Q: The target is a bacterial penicillin-binding protein transpeptidase domain-containing protein, possibly just one domain of it: MSKSKTFDGVTPSIWECVKATSLKEHGTVYAPPGANSGTAKTSTIVGEVLLEFNFNPTSNSVAYTIIKKPGLASESQIWKGIESTIKGCSKK

The starting design is a 92-residue minibinder: NKAIRFLKFMISLFESARDTDDLDELDQLFGQLEKVLELARGYLTKRQFRHAKRNIRKYFKKMYNAKDKKEVEKHYKKLKRVLDEIIEENAQ

Predicted structure:
Amino acid sequence: MSKSKTFDGVTPSIWECVKATSLKEHGTVYAPPGANSGTAKTSTIVGEVLLEFNFNPTSNSVAYTIIKKPGLASESQIWKGIESTIKGCSKK
Amino acid sequence: NKAIRFLKFMISLFESARDTDDLDELDQLFGQLEKVLELARGYLTKRQFRHAKRNIRKYFKKMYNAKDKKEVEKHYKKLKRVLDEIIEENAQ
């Protein structure tokens, strides 16, 4: 099983942008809709990435846990993808 | 376009390679990148495949032997340019 990572500086506004951007750019589906915790599923060209997420609007943070990833995807690749989306959404 | 999807996936693996200080992780990422390129073979011309394969091997070897992060970044940019050129060819 897998690793977890927490990203700080994620306000509710940035979090909504992250979910929308991930859907638009990577086809990532967050479920249940509107929930602060659940799953994020992405079908990549080499297989499925399944993450658990927990967004905390009080601390402005989101934690992800890798539940499943393709053997040809790296863990660091996944974290850098999330970081990039958060960074792009953090423009104010 | 599957060729573009594969090439973009490879660039994200290469971004992880740029940022790691762990030579074992670098070796793992190189193996992953080579395997992803093999999956992409059928969506690339023979010239594009050979060009990508040659440059991946070249710049990973250089990254392996790089003295500092400035050298790593230089090699990353050169390989990314090669892959971006192939992406552009497939976008036309």

Where do they meet?

A: Binder helices 1 and 2 cover two target loops, one carrying I45 and V46 and the other G71, L72 and A73. Beside this largely hydrophobic patch, a target helix presents the polar S76, Q77 and K80. All structures and outcomes here are computed predictions, not measurements, and real binding may differ.

Q: Is the H51Y variant worse at binding the target than the starting design?

A: No, it is predicted to be equivalent. Position 51 is on binder helix 3, where neither histidine nor tyrosine keeps in contact with the target. The start remains the incumbent, meaning the best design so far, on which each step builds.

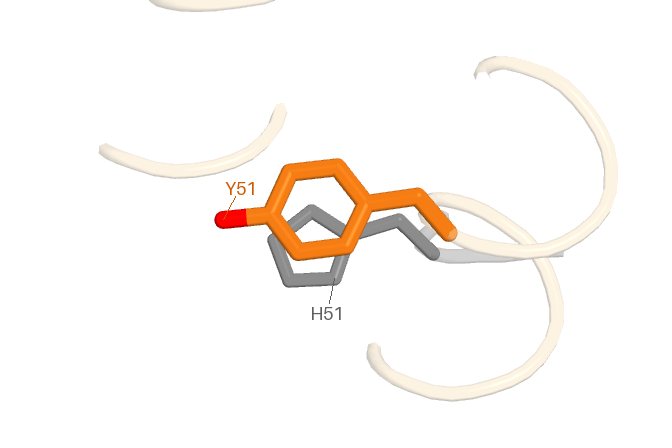
H51Y, with no target residue near enough to draw; close-ups show the old side chain in gray, the new in orange and target residues in blue. Dashes in these pictures mark polar contacts in a single prediction; the discussion ignores those that don't recur across predictions.

Q: I'm deciding whether to order V36F. Does it bind better or worse than the incumbent?

A: Far worse; predicted binding drops sharply. V36 on binder helix 2 nestles against target V46 and L72, and with phenylalanine the binder has no reliable placement. Both side chains are hydrophobic, so the likely trouble is a ring too large for the space.

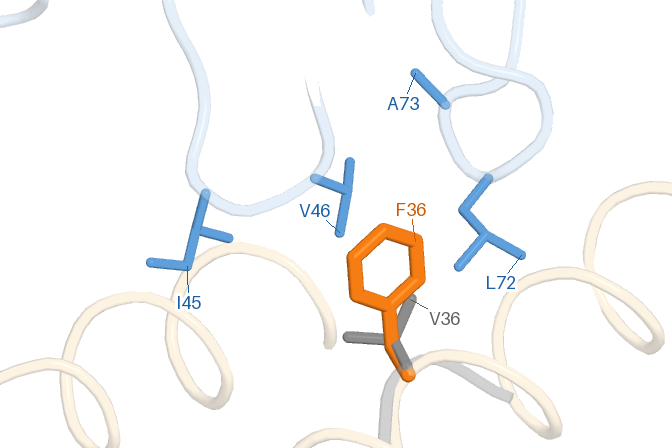
V36F laid onto the earlier design's pose, with target I45, V46, L72 and A73.

Q: Say we put F9L into the binder. Gain, loss, or no real change?

A: A large predicted loss. From helix 1, binder F9 touches target T44, I45, V46, L72, A73 and Q77, and its backbone hydrogen-bonds to Q77. Leucine leaves the bound arrangement uncertain, probably because it cannot span both loops as the broad aromatic ring does.

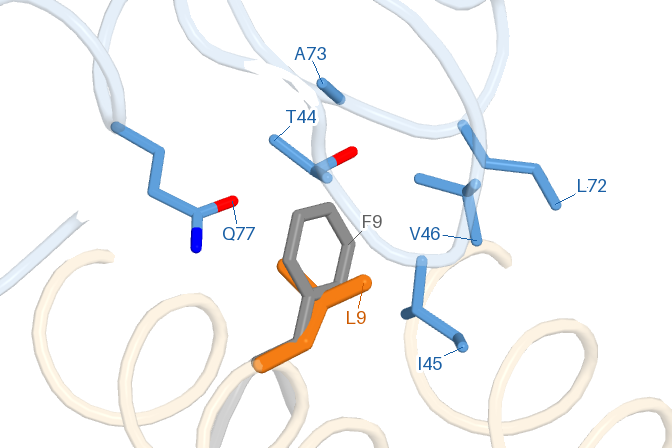
F9L among target T44, I45, V46, L72, A73 and Q77.

Q: Explain what S12N does to binding.

A: It is expected to impair binding. S12 on binder helix 1 lies against target Q77 and hydrogen-bonds to it, whereas the variant has no dependable docking. Asparagine can form hydrogen bonds too, so serine's small size may be what suits this spot.

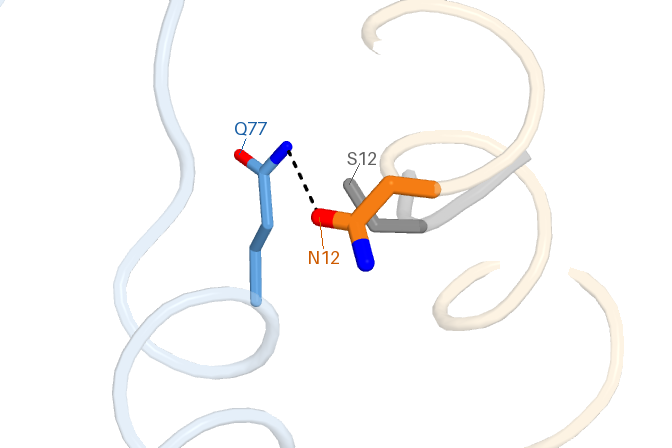
S12N beside target Q77.

Q: Is R5F worse at binding than the incumbent?

A: Yes, it is predicted to be much worse. R5 on binder helix 1 rests against target I45, and with phenylalanine no convincing complex emerges. A ring might seem a natural partner for isoleucine, but this position may need a flexible chain whose polar tip can face water.

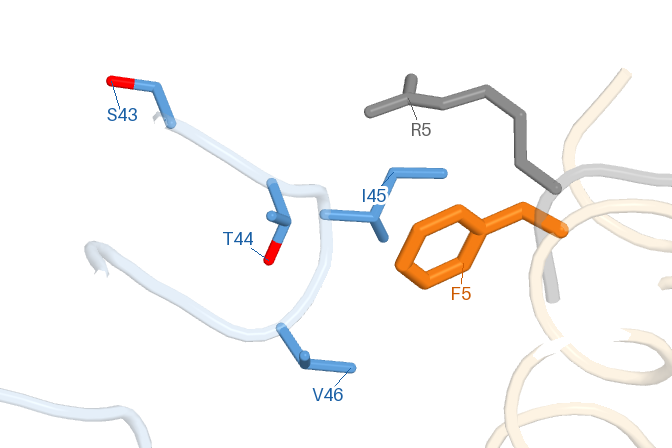
R5F near target S43, T44, I45 and V46.

Q: If I order F6S, should I expect better or worse binding?

A: Worse; computed binding falls steeply. F6 on binder helix 1 also covers target I45, and the serine variant cannot be placed with confidence. A small hydroxyl side chain presumably leaves that hydrophobic surface poorly shielded.

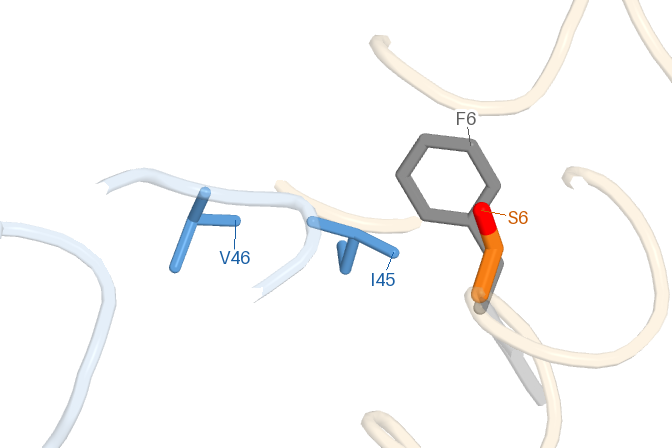
F6S next to target I45 and V46.

Q: Suppose the binder carries Q32N. Gain, loss, or no real change?

A: A predicted gain. Q32 on binder helix 2 hydrogen-bonds to the backbone of target G71. Asparagine, one methylene shorter, bonds to the backbone of target L72 instead and also leans against that residue. The shorter side chain seems to fit this loop more closely, and Q32N is carried forward.

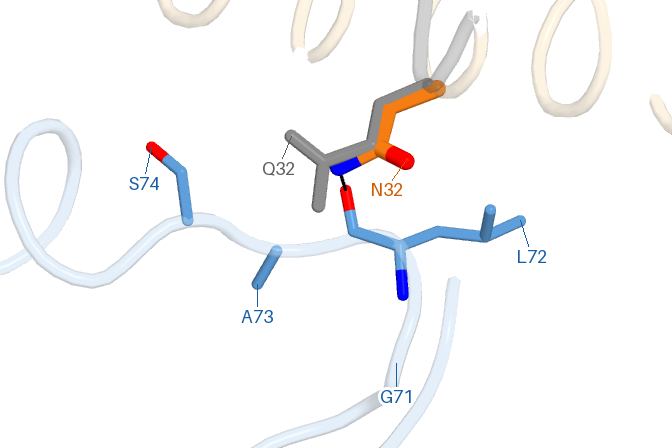
Q32N alongside target G71, L72, A73 and S74.

Q: What does L13F+S16T do to binding?

A: It severely impairs modelled binding. On binder helix 1, L13 contacts target Q77, while S16 hydrogen-bonds to target S76 and the Q77 backbone. The variant has no trustworthy bound position. Both mutations add bulk against the target helix, so crowding is plausible, but neither can be blamed alone.

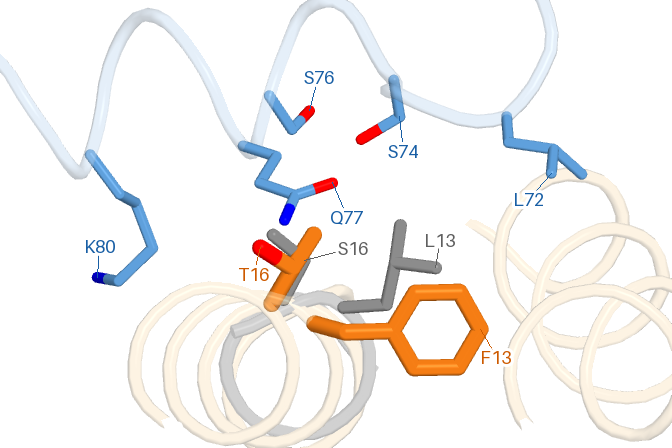
L13F+S16T with target L72, S74, S76, Q77 and K80.

Q: Is S16V worse at binding than the incumbent?

A: No, it is predicted to be better. Binder position 16 trades its hydrogen bonds for close packing against target S76 and Q77. Interface hydrogen bonds must repay the cost of shedding water, so a compact nonpolar group may be worth more here. The incumbent now carries S16V+Q32N.

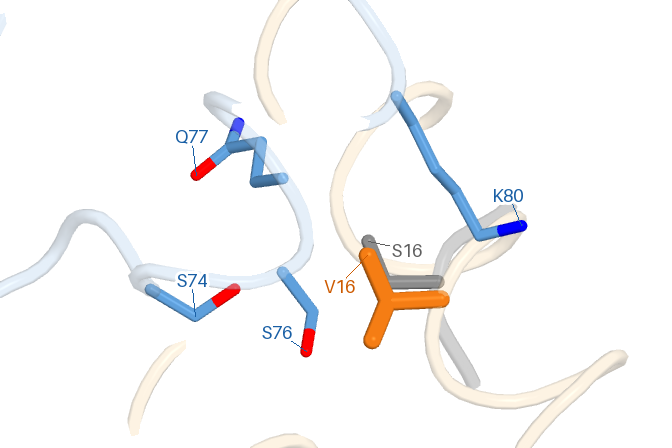
S16V facing target S74, S76, Q77 and K80.

Q: I'm considering ordering S12L+N32L. Does it bind better or worse?

A: Much worse, by prediction. In the incumbent, binder S12 hydrogen-bonds to target Q77, and binder N32 to the backbone of target L72. Leucine side chains can make neither bond, and the variant's docking is unresolved. This step alone cannot say which mutation matters more.

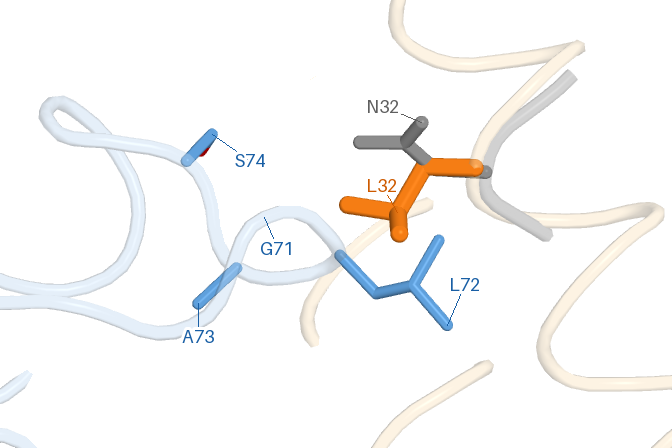
N32L laid onto the earlier design's pose, with target G71, L72, A73 and S74.

Q: Say we introduce N55K. Gain, loss, or no real change?

A: No real change is expected. Position 55 on binder helix 3 makes no lasting target contact with either side chain, so the added charge has no evident partner there. The incumbent stays.

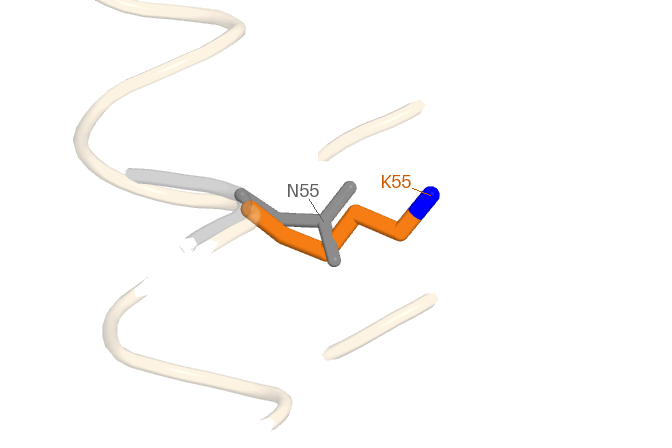
N55K, with no target residue close enough to show.

Q: Explain what E25V+L39F does to binding.

A: It greatly weakens predicted binding. Both mutations are on binder helix 2. E25 hydrogen-bonds to target S76, which valine only grazes. L39 just brushes target V46 and L72, whereas phenylalanine presses against L72.

Elsewhere, binder K2 gains contact with target I45, but binder N32 loses both its hydrogen bond and its packing with target L72. The new contacts apparently fail to repay the lost ones, though the two mutations' shares are unknown.

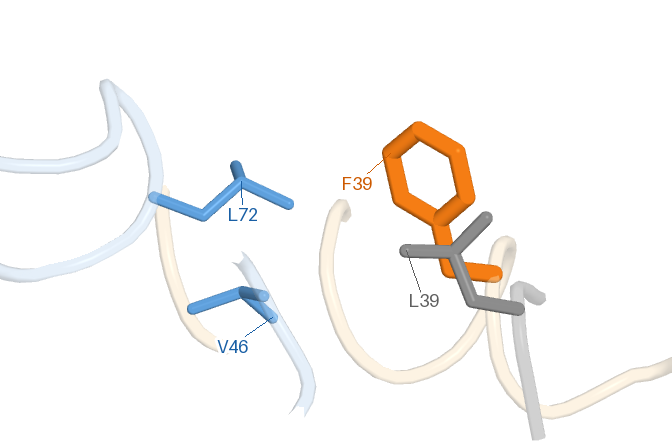
L39F beside target V46 and L72.

Q: Is R5Q+E15D worse at binding than the incumbent?

A: No, the two are computed to be equivalent. On binder helix 1, glutamine keeps arginine's contact with target I45, consistent with a flexible, polar-tipped chain being enough. Binder D15 settles against target K80, which E15 scarcely reaches. Neither mutation is kept.

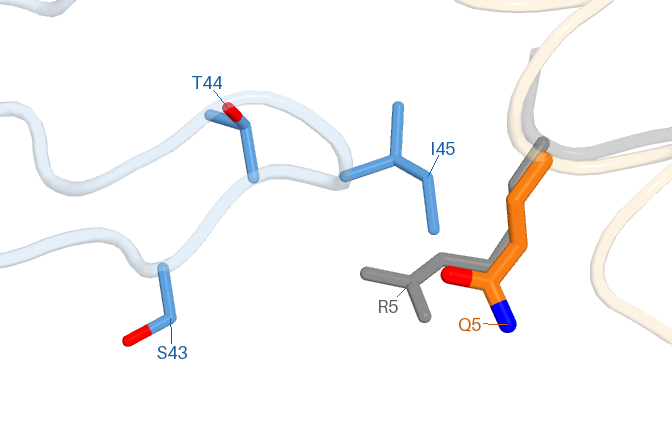
R5Q near target S43, T44 and I45.

Q: Before I order F14L+L33I, does it bind better or worse?

A: Better; predicted binding improves. Neither position 14 on binder helix 1 nor position 33 on helix 2 holds a target contact before or after, so the contacts don't explain it. The pair might adjust how the binder's helices sit together. Both mutations join S16V+Q32N in the incumbent.

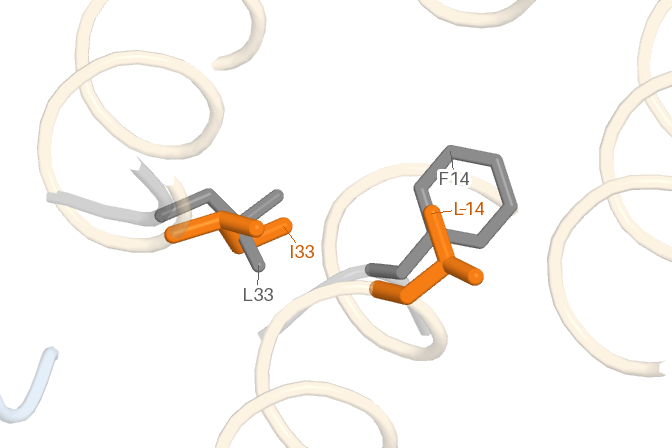
F14L+L33I, with no target residue within drawing range.

Q: Suppose we make N32L by itself. Gain, loss, or no real change?

A: No real change in modelled binding. Leucine gives up the hydrogen bond to the backbone of target L72 but still lies against that residue, and binder L39 now joins it there. Nonpolar contact may make up for the bond.

This points to S12L as the likelier cause of the S12L+N32L loss, although the incumbent has changed since then. N32 stays.

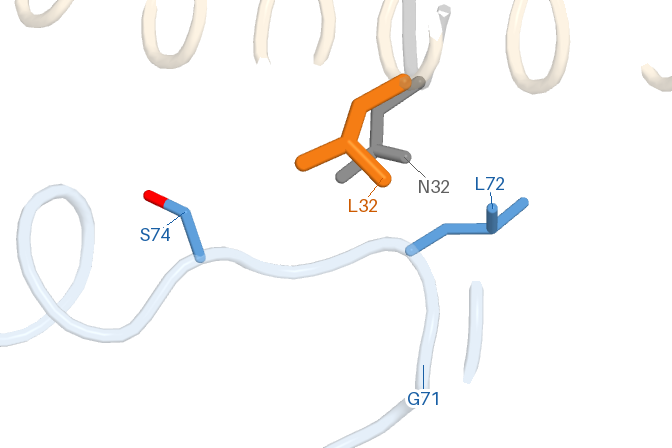
N32L alongside target G71, L72 and S74.

Q: What does E15M do to binding?

A: It leaves predicted binding about the same. In the current incumbent, binder E15 rests against target K80. Methionine does likewise, and binder D19 gains packing with that lysine. A negative charge at position 15 therefore seems dispensable, but the mutation is not carried forward.

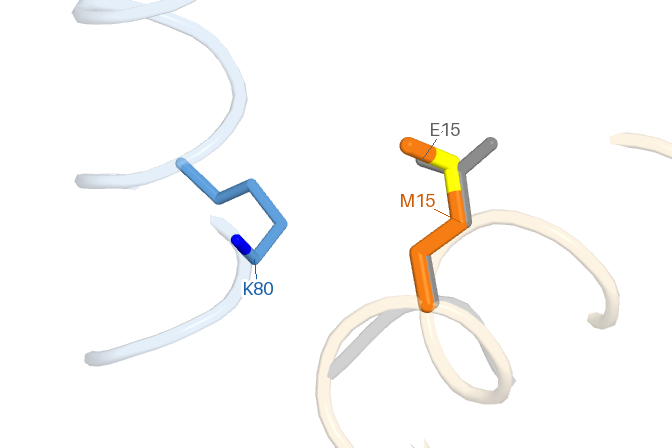
E15M next to target K80.

Q: Is S12Y+R18E worse at binding than the incumbent?

A: Yes, far worse in the prediction. Binder Y12 still touches target Q77 but lacks serine's hydrogen bond, and binder N32 loses its bond to the target L72 backbone. On helix 1, R18E removes a positive charge close to target K80, yet the glutamate finds no steady partner.

The bulky tyrosine may be nudging the binder out of place. That would fit the other variants at position 12, though this pair does not isolate it.

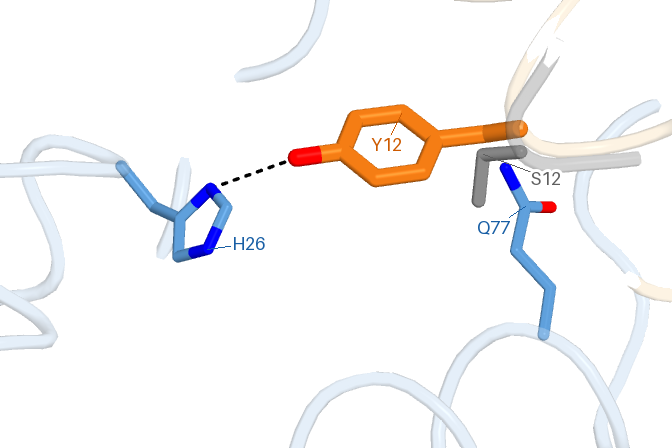
S12Y with target H26 and Q77.

Q: I'm weighing an order for F6I. Better or worse than the incumbent?

A: Worse; expected binding drops. Isoleucine at binder position 6 still contacts target I45, and binder D19 gains packing with target K80, so the contacts alone don't account for the loss. Taken with F6S, it suggests that a hydrophobic side chain helps and a broad ring covers the site better.

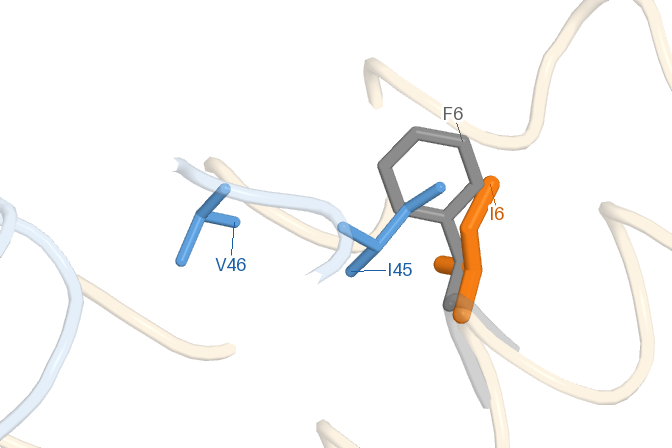
F6I beside target I45 and V46.

Q: Which design ranks best overall?

A: The one carrying F14L+S16V+Q32N+L33I, which is predicted to bind far better than the start and has a confidently modelled interface. Its sequence is: NKAIRFLKFMISLLEVARDTDDLDELDQLFGNIEKVLELARGYLTKRQFRHAKRNIRKYFKKMYNAKDKKEVEKHYKKLKRVLDEIIEENAQ

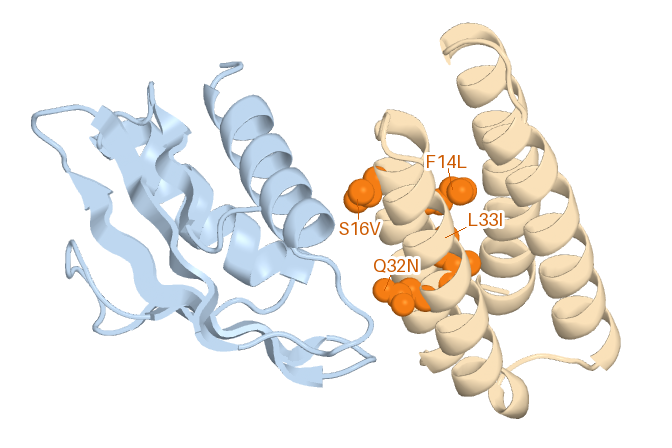
The whole final complex, with the target in pale blue, the binder in pale orange and side chains that differ from the start as orange spheres.

Q: What does this target want from a binder?

A: The predictions favor closely fitted hydrophobic cover for its loops: an aromatic F9 reaching across both, an aromatic F6 on target I45, and a compact V36 that joins K35 against target L72. Binder position 5 appears to suit a flexible, polar-tipped chain. At position 32, asparagine is favored over the longer glutamine, and leucine does about as well as asparagine.

Along the target helix, they favor a small, hydrogen-bonding S12 at target Q77 and a nonpolar V16 against target S76 and Q77. The best design also keeps L13 against target Q77, E25 bonded to target S76 and D19 in a salt bridge with target K80, though no step tests these singly. Away from the interface, binder L14 and I33 are favored as a pair, while the helix 3 mutations make little difference.

The predictions argue against shrinking the binder's rings at 6 and 9, putting phenylalanine at 5 or 36, or enlarging S12, and against the pairs L13F+S16T and E25V+L39F.